Q: The target is a MutT/nudix family protein from Gammaproteobacteria.

Target sequence: MSLDVVVLRLREEQIELLLERRERPPFEGSLQLPALRIDEERDRDLETALDRLLAEWSLGDSYREQVCSLGSRERDPRGWSTTLVYLCLVPPTTDLARGQWYPLQSLPALRLAFDHIQLVARALERLRVKSRYSTLPVHLLGEEFTLSELQRAYEIILQTPMNTAAFRKRIHRAEILCDTGRKRTGKQRPAILYRIEAPSCVLFDQVMNGAEG

Starting minibinder: SKFGKTPEGKLVEEAIPGNLSAKKILEMLKDPKFTDEEKEAIRNAAILQYGLNEDFKEDYDELMS

Folding the sequences together gives this model.
């Protein structure tokens, strides 16, 4: 039994995926997701196994959630294989100890190992669907962010523009953000920096429908 | 662009960002004018765009068969 992690960041208006090149058969030279095989002697539970995996990639403090499980005879040429798929969201400034960032739109032209393209599709659908009713996009931002940055993350994930007034009204009504008392300054008008009240994902009471908020 | 020098390669480049319908993509996968590499990219684009969308389930099932 294995774990596979779809690690995403938002940078320069694009979602990027963490991949590394395989150096051994099967699929030598193809790109793969961060993964490990569960070790009964080291891993007391799935959370421990996931912590070990993320630590190997220096991502131990990142947001993570389980997406699905997949098991079949065909997904691995070496025999029957079962994996648990996790989504991991990181800030845009996350330094990599291992692997490289690939723009999501470049993935179709890349050669991914095993069924990893399907695992990515599962995690992207989770991100898209859950972002319509939760604060999940916050975890693609830094610790502090503006409402404009948060709105832009939602627009990129949902692939649709959103009405700014409606978006901000919904976010304020949910009472999920803390005003830090600081502002982002620079070439633009100063904007309030917010922080999410808790590190968890918070659910909305109504689903976002793109332009209608 | 990796594919964009021929009429076929230009259609592949349109498929990658999701600009082509599932039906058009299925037609391209059956067309012998596309190379194996081009068909792999088209298949990957379809998996990423349509793989979990119930409105395209019939087209997706045909794609994966």
């Amino acid at each position: 039994m294995s774990l596979d992690v779809v690690v995403l960041r938002l940078r320069e208006e694009q979602i990027e995926l963490l991949l590394e090149r395989r150096e051994r058969p099967p699929f030598e030279g193809s790109l793969q997701l961060p993964a490990l095989r569960i070790d009964e002697e080291r891993d007391r539970d799935l959370e421990t196994a996931l912590d070990r995996l993320l630590a190997e990639w220096s991502l131990g403090d990142s947001y993570r959630e389980q997406v699905c499980s997949l098991g079949s005879r065909e997904r691995d040429p070496r025999g029957w294989s079962t994996t648990l798929v996790y989504l991991c969201l990181v800030p845009p400034t996350t330094d990599l100890a291992r692997g490289q960032w690939y723009p999501l739109q470049s993935l179709p032209a890349l050669r991914l190992a095993f069924d990893h393209i399907q695992l990515v599709a599962r995690a992207l659908e989770r991100l898209r669907v859950k972002s319509r009713y939760s604060t999940l996009p916050v975890h693609l931002l830094g610790e502090e962010f503006t409402l404009s940055e948060l709105q832009r993350a939602y627009e990129i994930i949902l692939q649709t523009p959103m009405n700014t007034a409606a978006f901000r009204k919904r976010i304020h009504r949910a009472e999920i953000l803390c005003d830090t008392g600081r502002k982002r300054t620079g070439k633009q008008r100063p904007a309030i920096l917010y922080r999410i009240e808790a590190p968890s994902c918070v659910l909305f009471d109504q689903v976002m429908n793109g332009a209608e908020g | 662009s990796k594919f964009g020098k021929t009429p076929e390669g230009k259609l592949v480049e349109e498929a990658i960002p999701g600009n082509l319908s599932a039906k058009k993509i299925l037609e391209m996968l059956k067309d012998p004018k596309f190379t194996d590499e081009e068909k792999e990219a088209i298949r990957n684009a379809a998996i990423l765009q349509y793989g979990l969308n119930e409105d395209f389930k019939e087209d997706y099932d045909e794609l994966m068969s």

A: Every structure and outcome here is a prediction, with no affinity measurement behind it.

Q: What happens with phenylalanine in place of the binder's Lys2, a loop residue that grazes target Ala109?

A: The variant is expected to be a weaker binder. Its placement is uncertain, so contacts cannot explain why.

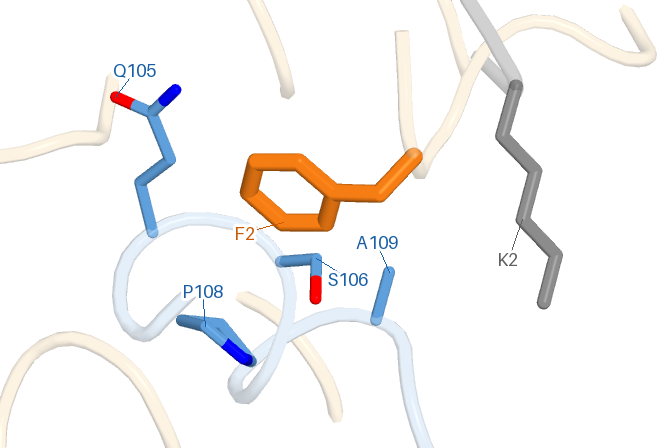
Phenylalanine in place of Lys2, overlaid on the earlier pose near target Pro108 and Ala109, with the old side chain gray, the new one orange and target residues blue. Only one of the repeated predictions is pictured each time, with dashes for its possible hydrogen bonds; some don't hold up in repeat predictions, and the text doesn't count them.

Q: Binder Phe3 rests on target Ala109, and binder Leu52 on target Arg122 and Glu125. What about leucine in place of Phe3 and phenylalanine in place of Leu52?

A: Predicted binding is about unchanged, so the starting sequence remains the working design. Leu3 only brushes Ala109, while Phe52 lies against target Ala121 and Arg122, perhaps an even trade.

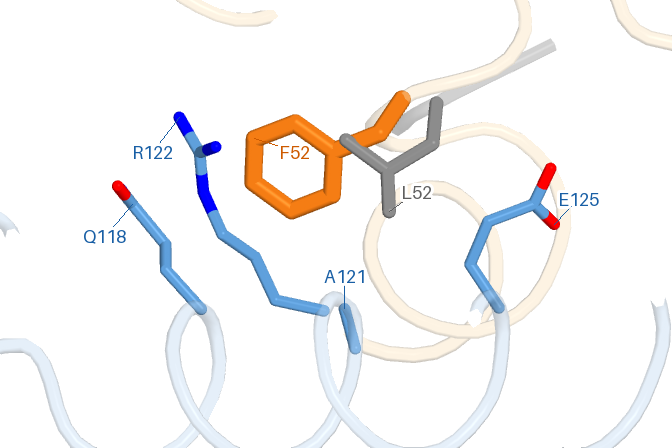
Phenylalanine in place of Leu52, with target Ala121, Arg122 and Glu125.

Q: Next come lysine in place of binder Pro17, which has no steady target contact, and valine in place of binder Ala41, which skims target Pro108 and Ala109.

A: This is expected to be a stronger binder, and becomes the working design. Lys17 makes no lasting contact, while Val41, in helix 3, settles against both target residues. Fuller nonpolar packing may help, though neither replacement is isolated.

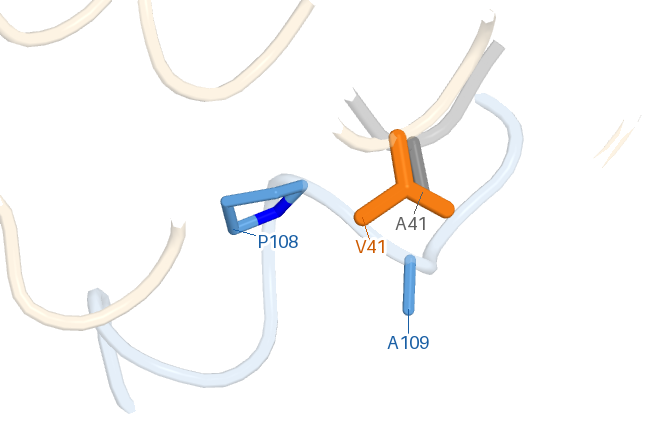
Valine in place of Ala41, with target Pro108 and Ala109.

Q: And serine in place of binder Ile25, off the interface in helix 2?

A: No real change in binding is expected, and Ile25 stays. Serine does not engage the target either.

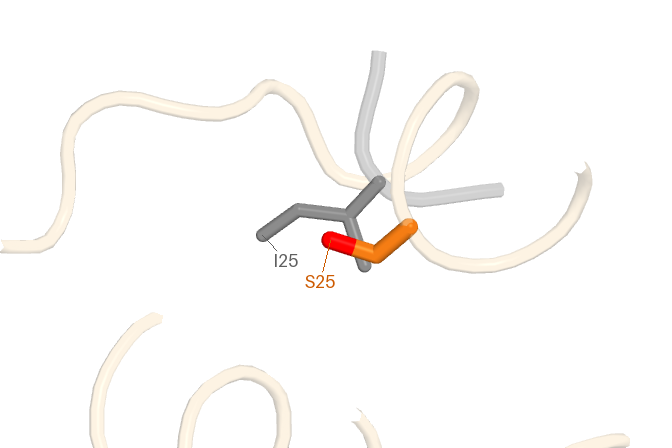
Serine in place of Ile25, with no target residue close enough to draw.

Q: Binder Asn44 and Ala45 touch target Pro108, and Asn44 also hydrogen-bonds to its backbone and meets Ile117. Binder Leu48 covers target Leu107, Pro108, Ile117, Val120 and Ala121. What of histidine in place of Asn44, proline in place of Ala45 and isoleucine in place of Leu48?

A: A much weaker binder is expected, with no reliable pose. Proline could disrupt helix 3, but any of these replacements might be responsible.

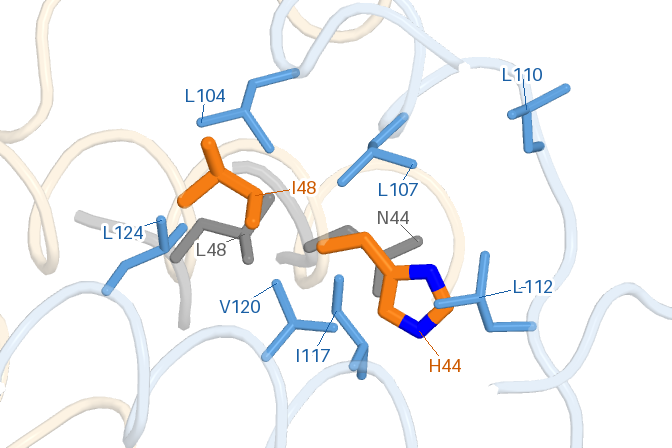
Isoleucine in place of Leu48 and histidine in place of Asn44, with target Leu107, Ile117 and Val120.

Q: Take tryptophan in place of binder Val41 and methionine in place of binder Asn44, both neighbors of target Pro108.

A: This variant is expected to bind far more weakly, and its position is unresolved. Tryptophan may be too bulky, and methionine cannot make asparagine's hydrogen bond.

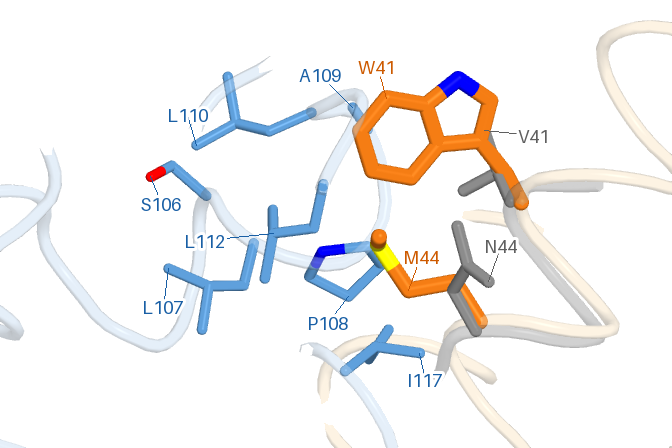
Methionine in place of Asn44 and tryptophan in place of Val41, overlaid on the earlier pose near target Pro108, Ala109 and Ile117.

Q: How about just phenylalanine in place of binder Leu48, on the target's nonpolar patch around Leu107 and Val120?

A: That alone is expected to give a much weaker binder. No dependable pose emerges. Both residues are hydrophobic, so the patch probably selects for shape, accommodating leucine better than a rigid ring.

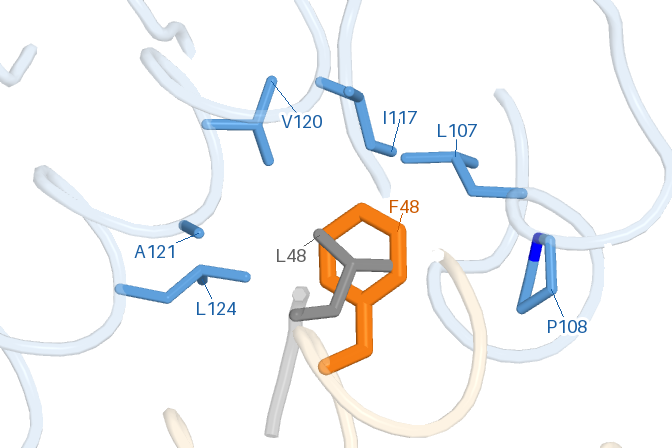
Phenylalanine in place of Leu48, with target Leu107, Pro108, Ile117 and Val120.

Q: And glutamine in place of binder Val41, which sits against target Pro108 and Ala109?

A: Expect a weaker binder. Gln41 reaches the same residues, but its polar amide likely suits them less well than valine's methyl groups.

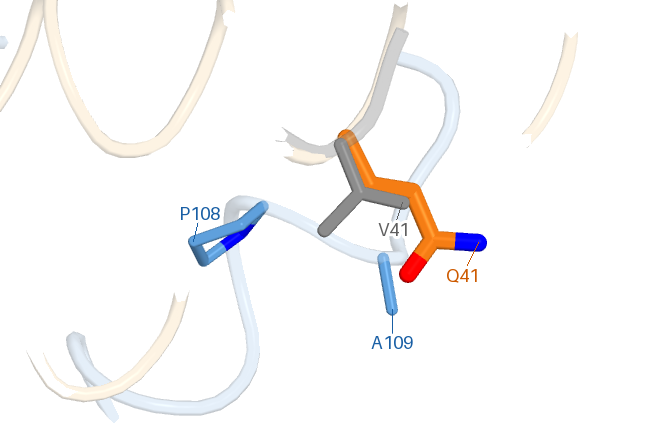
Glutamine in place of Val41, with target Pro108 and Ala109.

Q: What about methionine in place of binder Ile25, away from the target?

A: The variant is expected to be a stronger binder and is carried forward. Met25 has no steady target contact, but the pose shifts. Binder Tyr50 and the Gly51 backbone now hydrogen-bond with target Glu125, while binder Ile16 leaves target Pro108 and binder Leu48 leaves target Ile117 and Val120. The effect is presumably indirect, perhaps through the binder's internal packing.

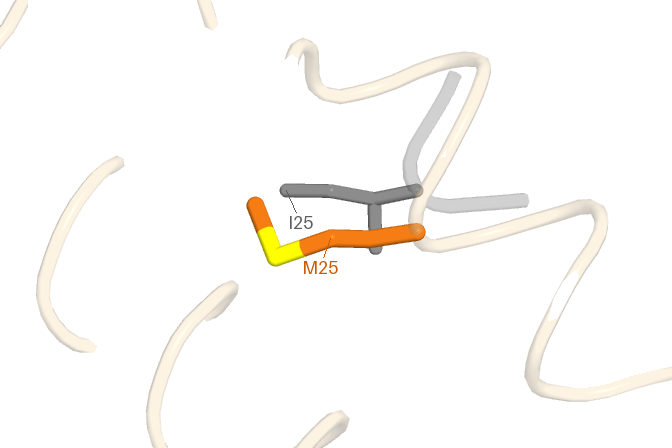
Methionine in place of Ile25, with no target residue within drawing range.

Q: Binder Asn44 still bonds to target Pro108, and binder Ile47 leans on target Ile117 and Gln118. What follows from tyrosine in place of Asn44 and leucine in place of Ile47?

A: A far weaker binder is the expectation. Tyr44 touches Pro108 and Ile117 without the hydrogen bond, Leu47 only grazes Gln118, and binder Tyr50 loses target Glu125. The missing bond and looser packing may both matter.

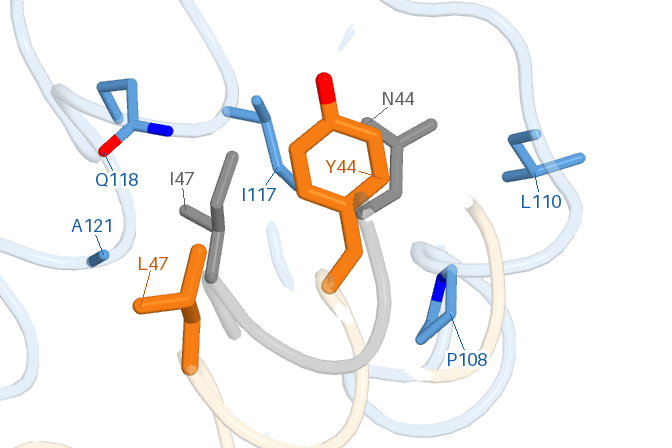
Tyrosine in place of Asn44 and leucine in place of Ile47, with target Pro108, Ile117 and Gln118.

Q: Binder Leu52 now touches target Leu124, and its backbone bonds to target Arg128. What does lysine in place of Leu52 do?

A: It is expected to make a weaker binder. Lys52 lies against target Arg122, where like charges probably repel. The hydrogen bonds to target Glu125 also disappear, although binder Ile16 and Leu48 recover their earlier packing.

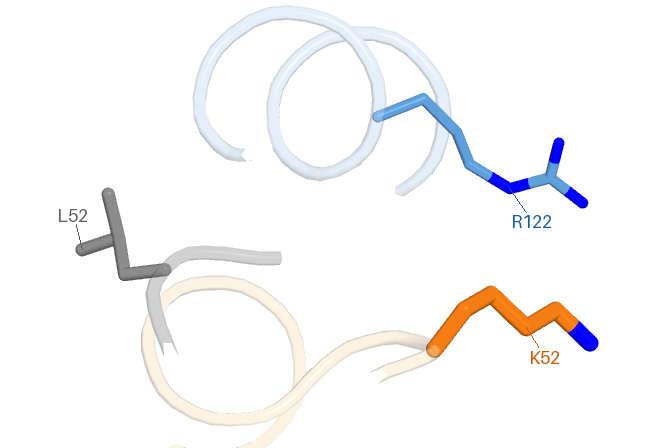
Lysine in place of Leu52 near target Arg122, with the old binder overlaid on the new pose.

Q: Consider aspartate in place of binder Asn44 and of Leu48, which meet target Pro108 and, for Leu48, Leu107. With them comes glutamine in place of binder Asn53, which brushes target Arg128.

A: Predicted binding falls sharply, and the variant cannot be placed reliably. Burying charge on a nonpolar patch is probably costly, and aspartate lacks the amide that donates asparagine's hydrogen bond.

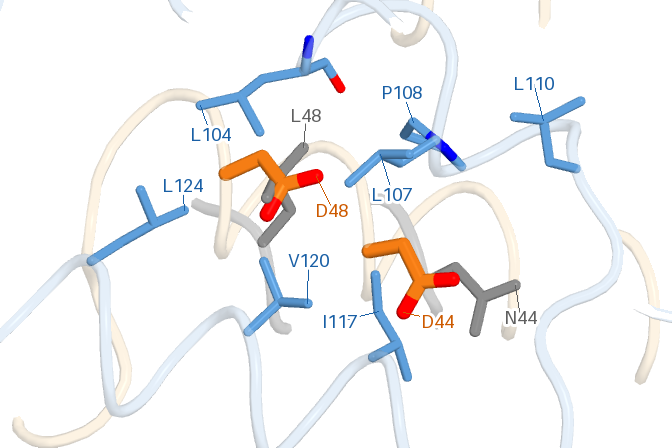
Aspartate in place of Leu48 and of Asn44, overlaid on the earlier pose near target Leu107, Pro108 and Ile117.

Q: And serine in place of binder Lys33, in a loop clear of the target?

A: The result is expected to be a weaker binder. Ser33 also stays clear, yet binder Leu52 loses its backbone bond to target Arg128. The link is not evident.

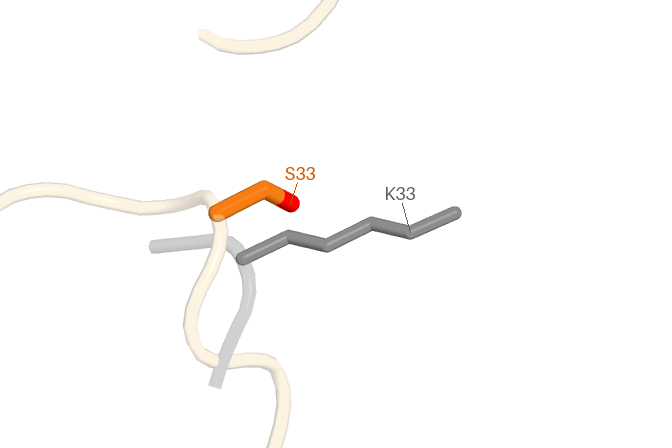
Serine in place of Lys33, with no target residue near enough to show.

Q: Suppose serine in place of Lys33 comes with glutamate in place of Asp36 and lysine in place of Glu58, all binder positions without steady target contact.

A: This is expected to be a much stronger binder, and all three enter the working design. None engages the target directly. Binder Asn53 gains a hydrogen bond to target Gln159, and binder Lys57 meets target Glu125 as Tyr50 lets go; binder Val41 loses target Ala109. Since serine alone is unfavorable, the gain presumably needs one or both of its companions.

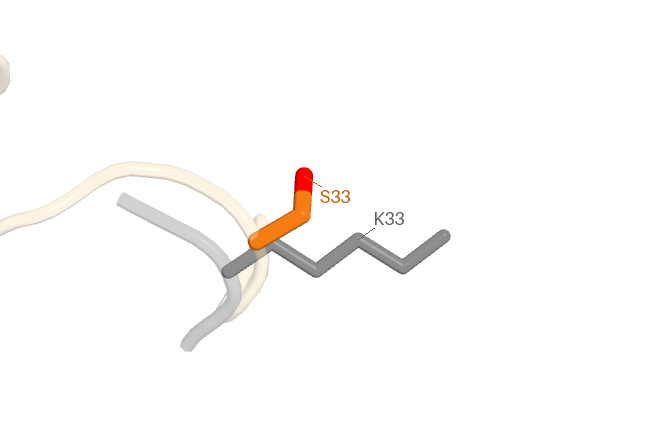
Serine in place of Lys33, with no target residue in range.

Q: Binder Ile47 touches target Ile117 and Gln118, Leu48 touches target Leu107 and Pro108, and Leu52 touches target Leu124. What about leucine in place of Ile47, alanine in place of Leu48 and isoleucine in place of Leu52?

A: Together they are expected to yield a far weaker binder. Leu47 and Ala48 keep those neighbors, but Ile52 moves to target Leu104, Pro108 and Gln159, and binder Val41 and Asn44 no longer pack against Pro108. Alanine may underfill the patch.

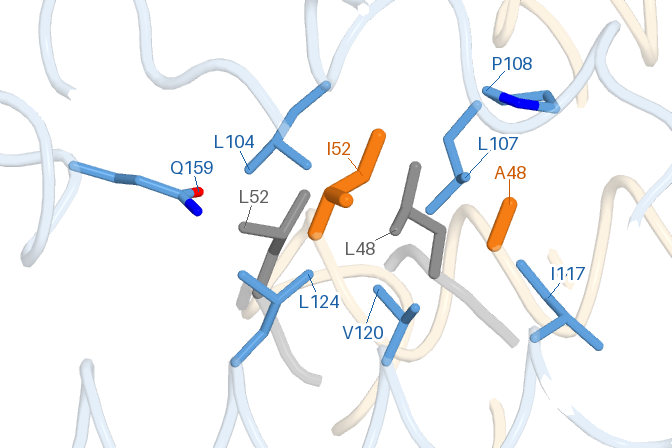
Isoleucine in place of Leu52 and alanine in place of Leu48, with target Leu104, Leu107, Pro108 and Gln159.

Q: Between those same leucines, binder Gly51 bonds through its backbone to target Glu125 and Arg128. How do methionine in place of Leu48, methionine in place of Gly51 and tyrosine in place of Leu52 fare?

A: The prediction is a much weaker binder. Met48 meets target Leu107 and Ile117, Met51 loses the Glu125 bond, and Tyr52 spreads across target Leu104, Leu124, Arg128 and Gln159. Binder Asn53 loses its hydrogen bond, and Glu54 its salt bridge to target Arg132. Added bulk may displace these polar pairings.

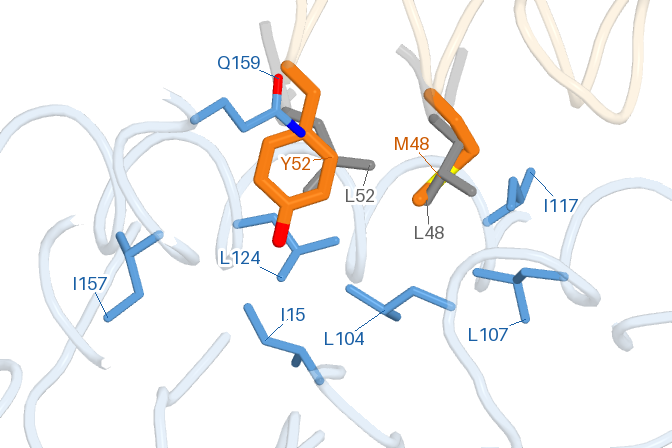
Tyrosine in place of Leu52 and methionine in place of Leu48, with target Leu104, Leu107, Leu124 and Gln159.

Q: Binder Val41, Leu52 and Asn53 contact target Pro108, Leu124 and Gln159, respectively. What about glutamate in place of Val41, proline in place of Leu52 and tyrosine in place of Asn53?

A: This variant is expected to be a far weaker binder. The pose shifts, with Glu41 against target Pro108 and Ala109, Pro52 by target Ala121, Arg122 and Glu125, and Tyr53 skimming Glu125. Binder Gly51's bonds and Glu54's salt bridge vanish, possibly because proline distorts the end of helix 3.

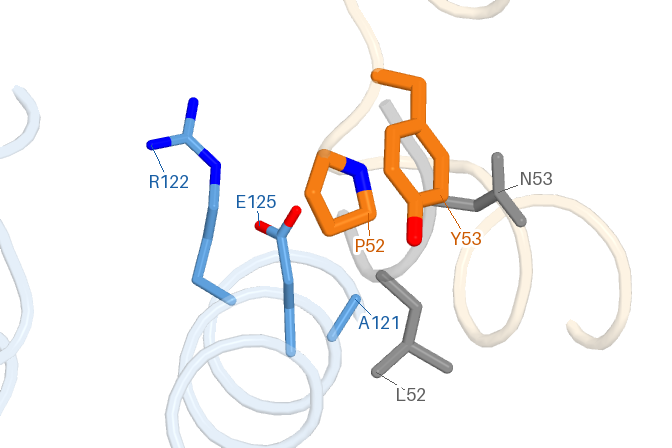
Proline in place of Leu52 and tyrosine in place of Asn53 near target Ala121, Arg122 and Glu125, with the old binder overlaid on the new pose.

Q: Which design is best overall?

A: The one carrying Lys17, Met25, Ser33, Glu36, Val41 and Lys58. It has a confidently modelled interface and is expected to be a much stronger binder than the starting design.

Final sequence: SKFGKTPEGKLVEEAIKGNLSAKKMLEMLKDPSFTEEEKEVIRNAAILQYGLNEDFKKDYDELMS

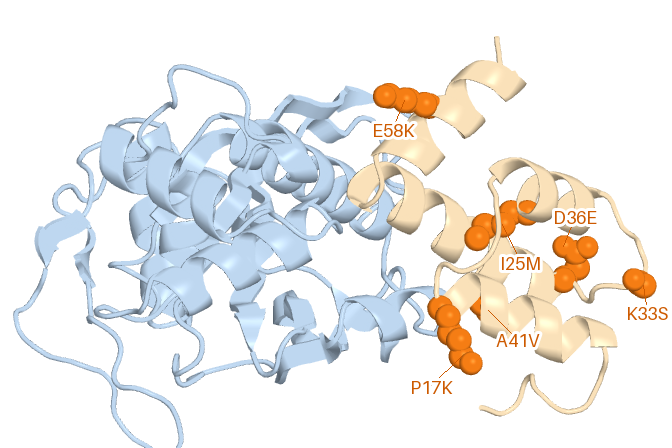
The final complex, with the target pale blue, the binder pale orange and side chains that differ from the start as orange spheres.

Q: What does this target want from a binder?

A: The predictions favor a helix laid across the target's nonpolar patch around Leu107, Pro108 and Ile117. On the binder, that means compact, nonpolar valine at 41, asparagine at 44 bonding to the Pro108 backbone, alanine at 45, isoleucine at 47 and leucine at 48. Further along, binder Gly51 and Leu52 offer backbone bonds to target Arg128, with Gly51 also bonding to target Glu125 and Leu52 covering target Leu124. Binder Asn53 and Glu54 pair with target Gln159 and Arg132.

The predictions disfavor phenylalanine at 48, glutamine at 41 and lysine at 52. Charge on the patch, proline in helix 3 and substitutes for Asn44 also look unfavorable, though only in combined replacements. Positions off the interface deserve attention too, since changes there can improve predicted binding, apparently by adjusting how the binder sits.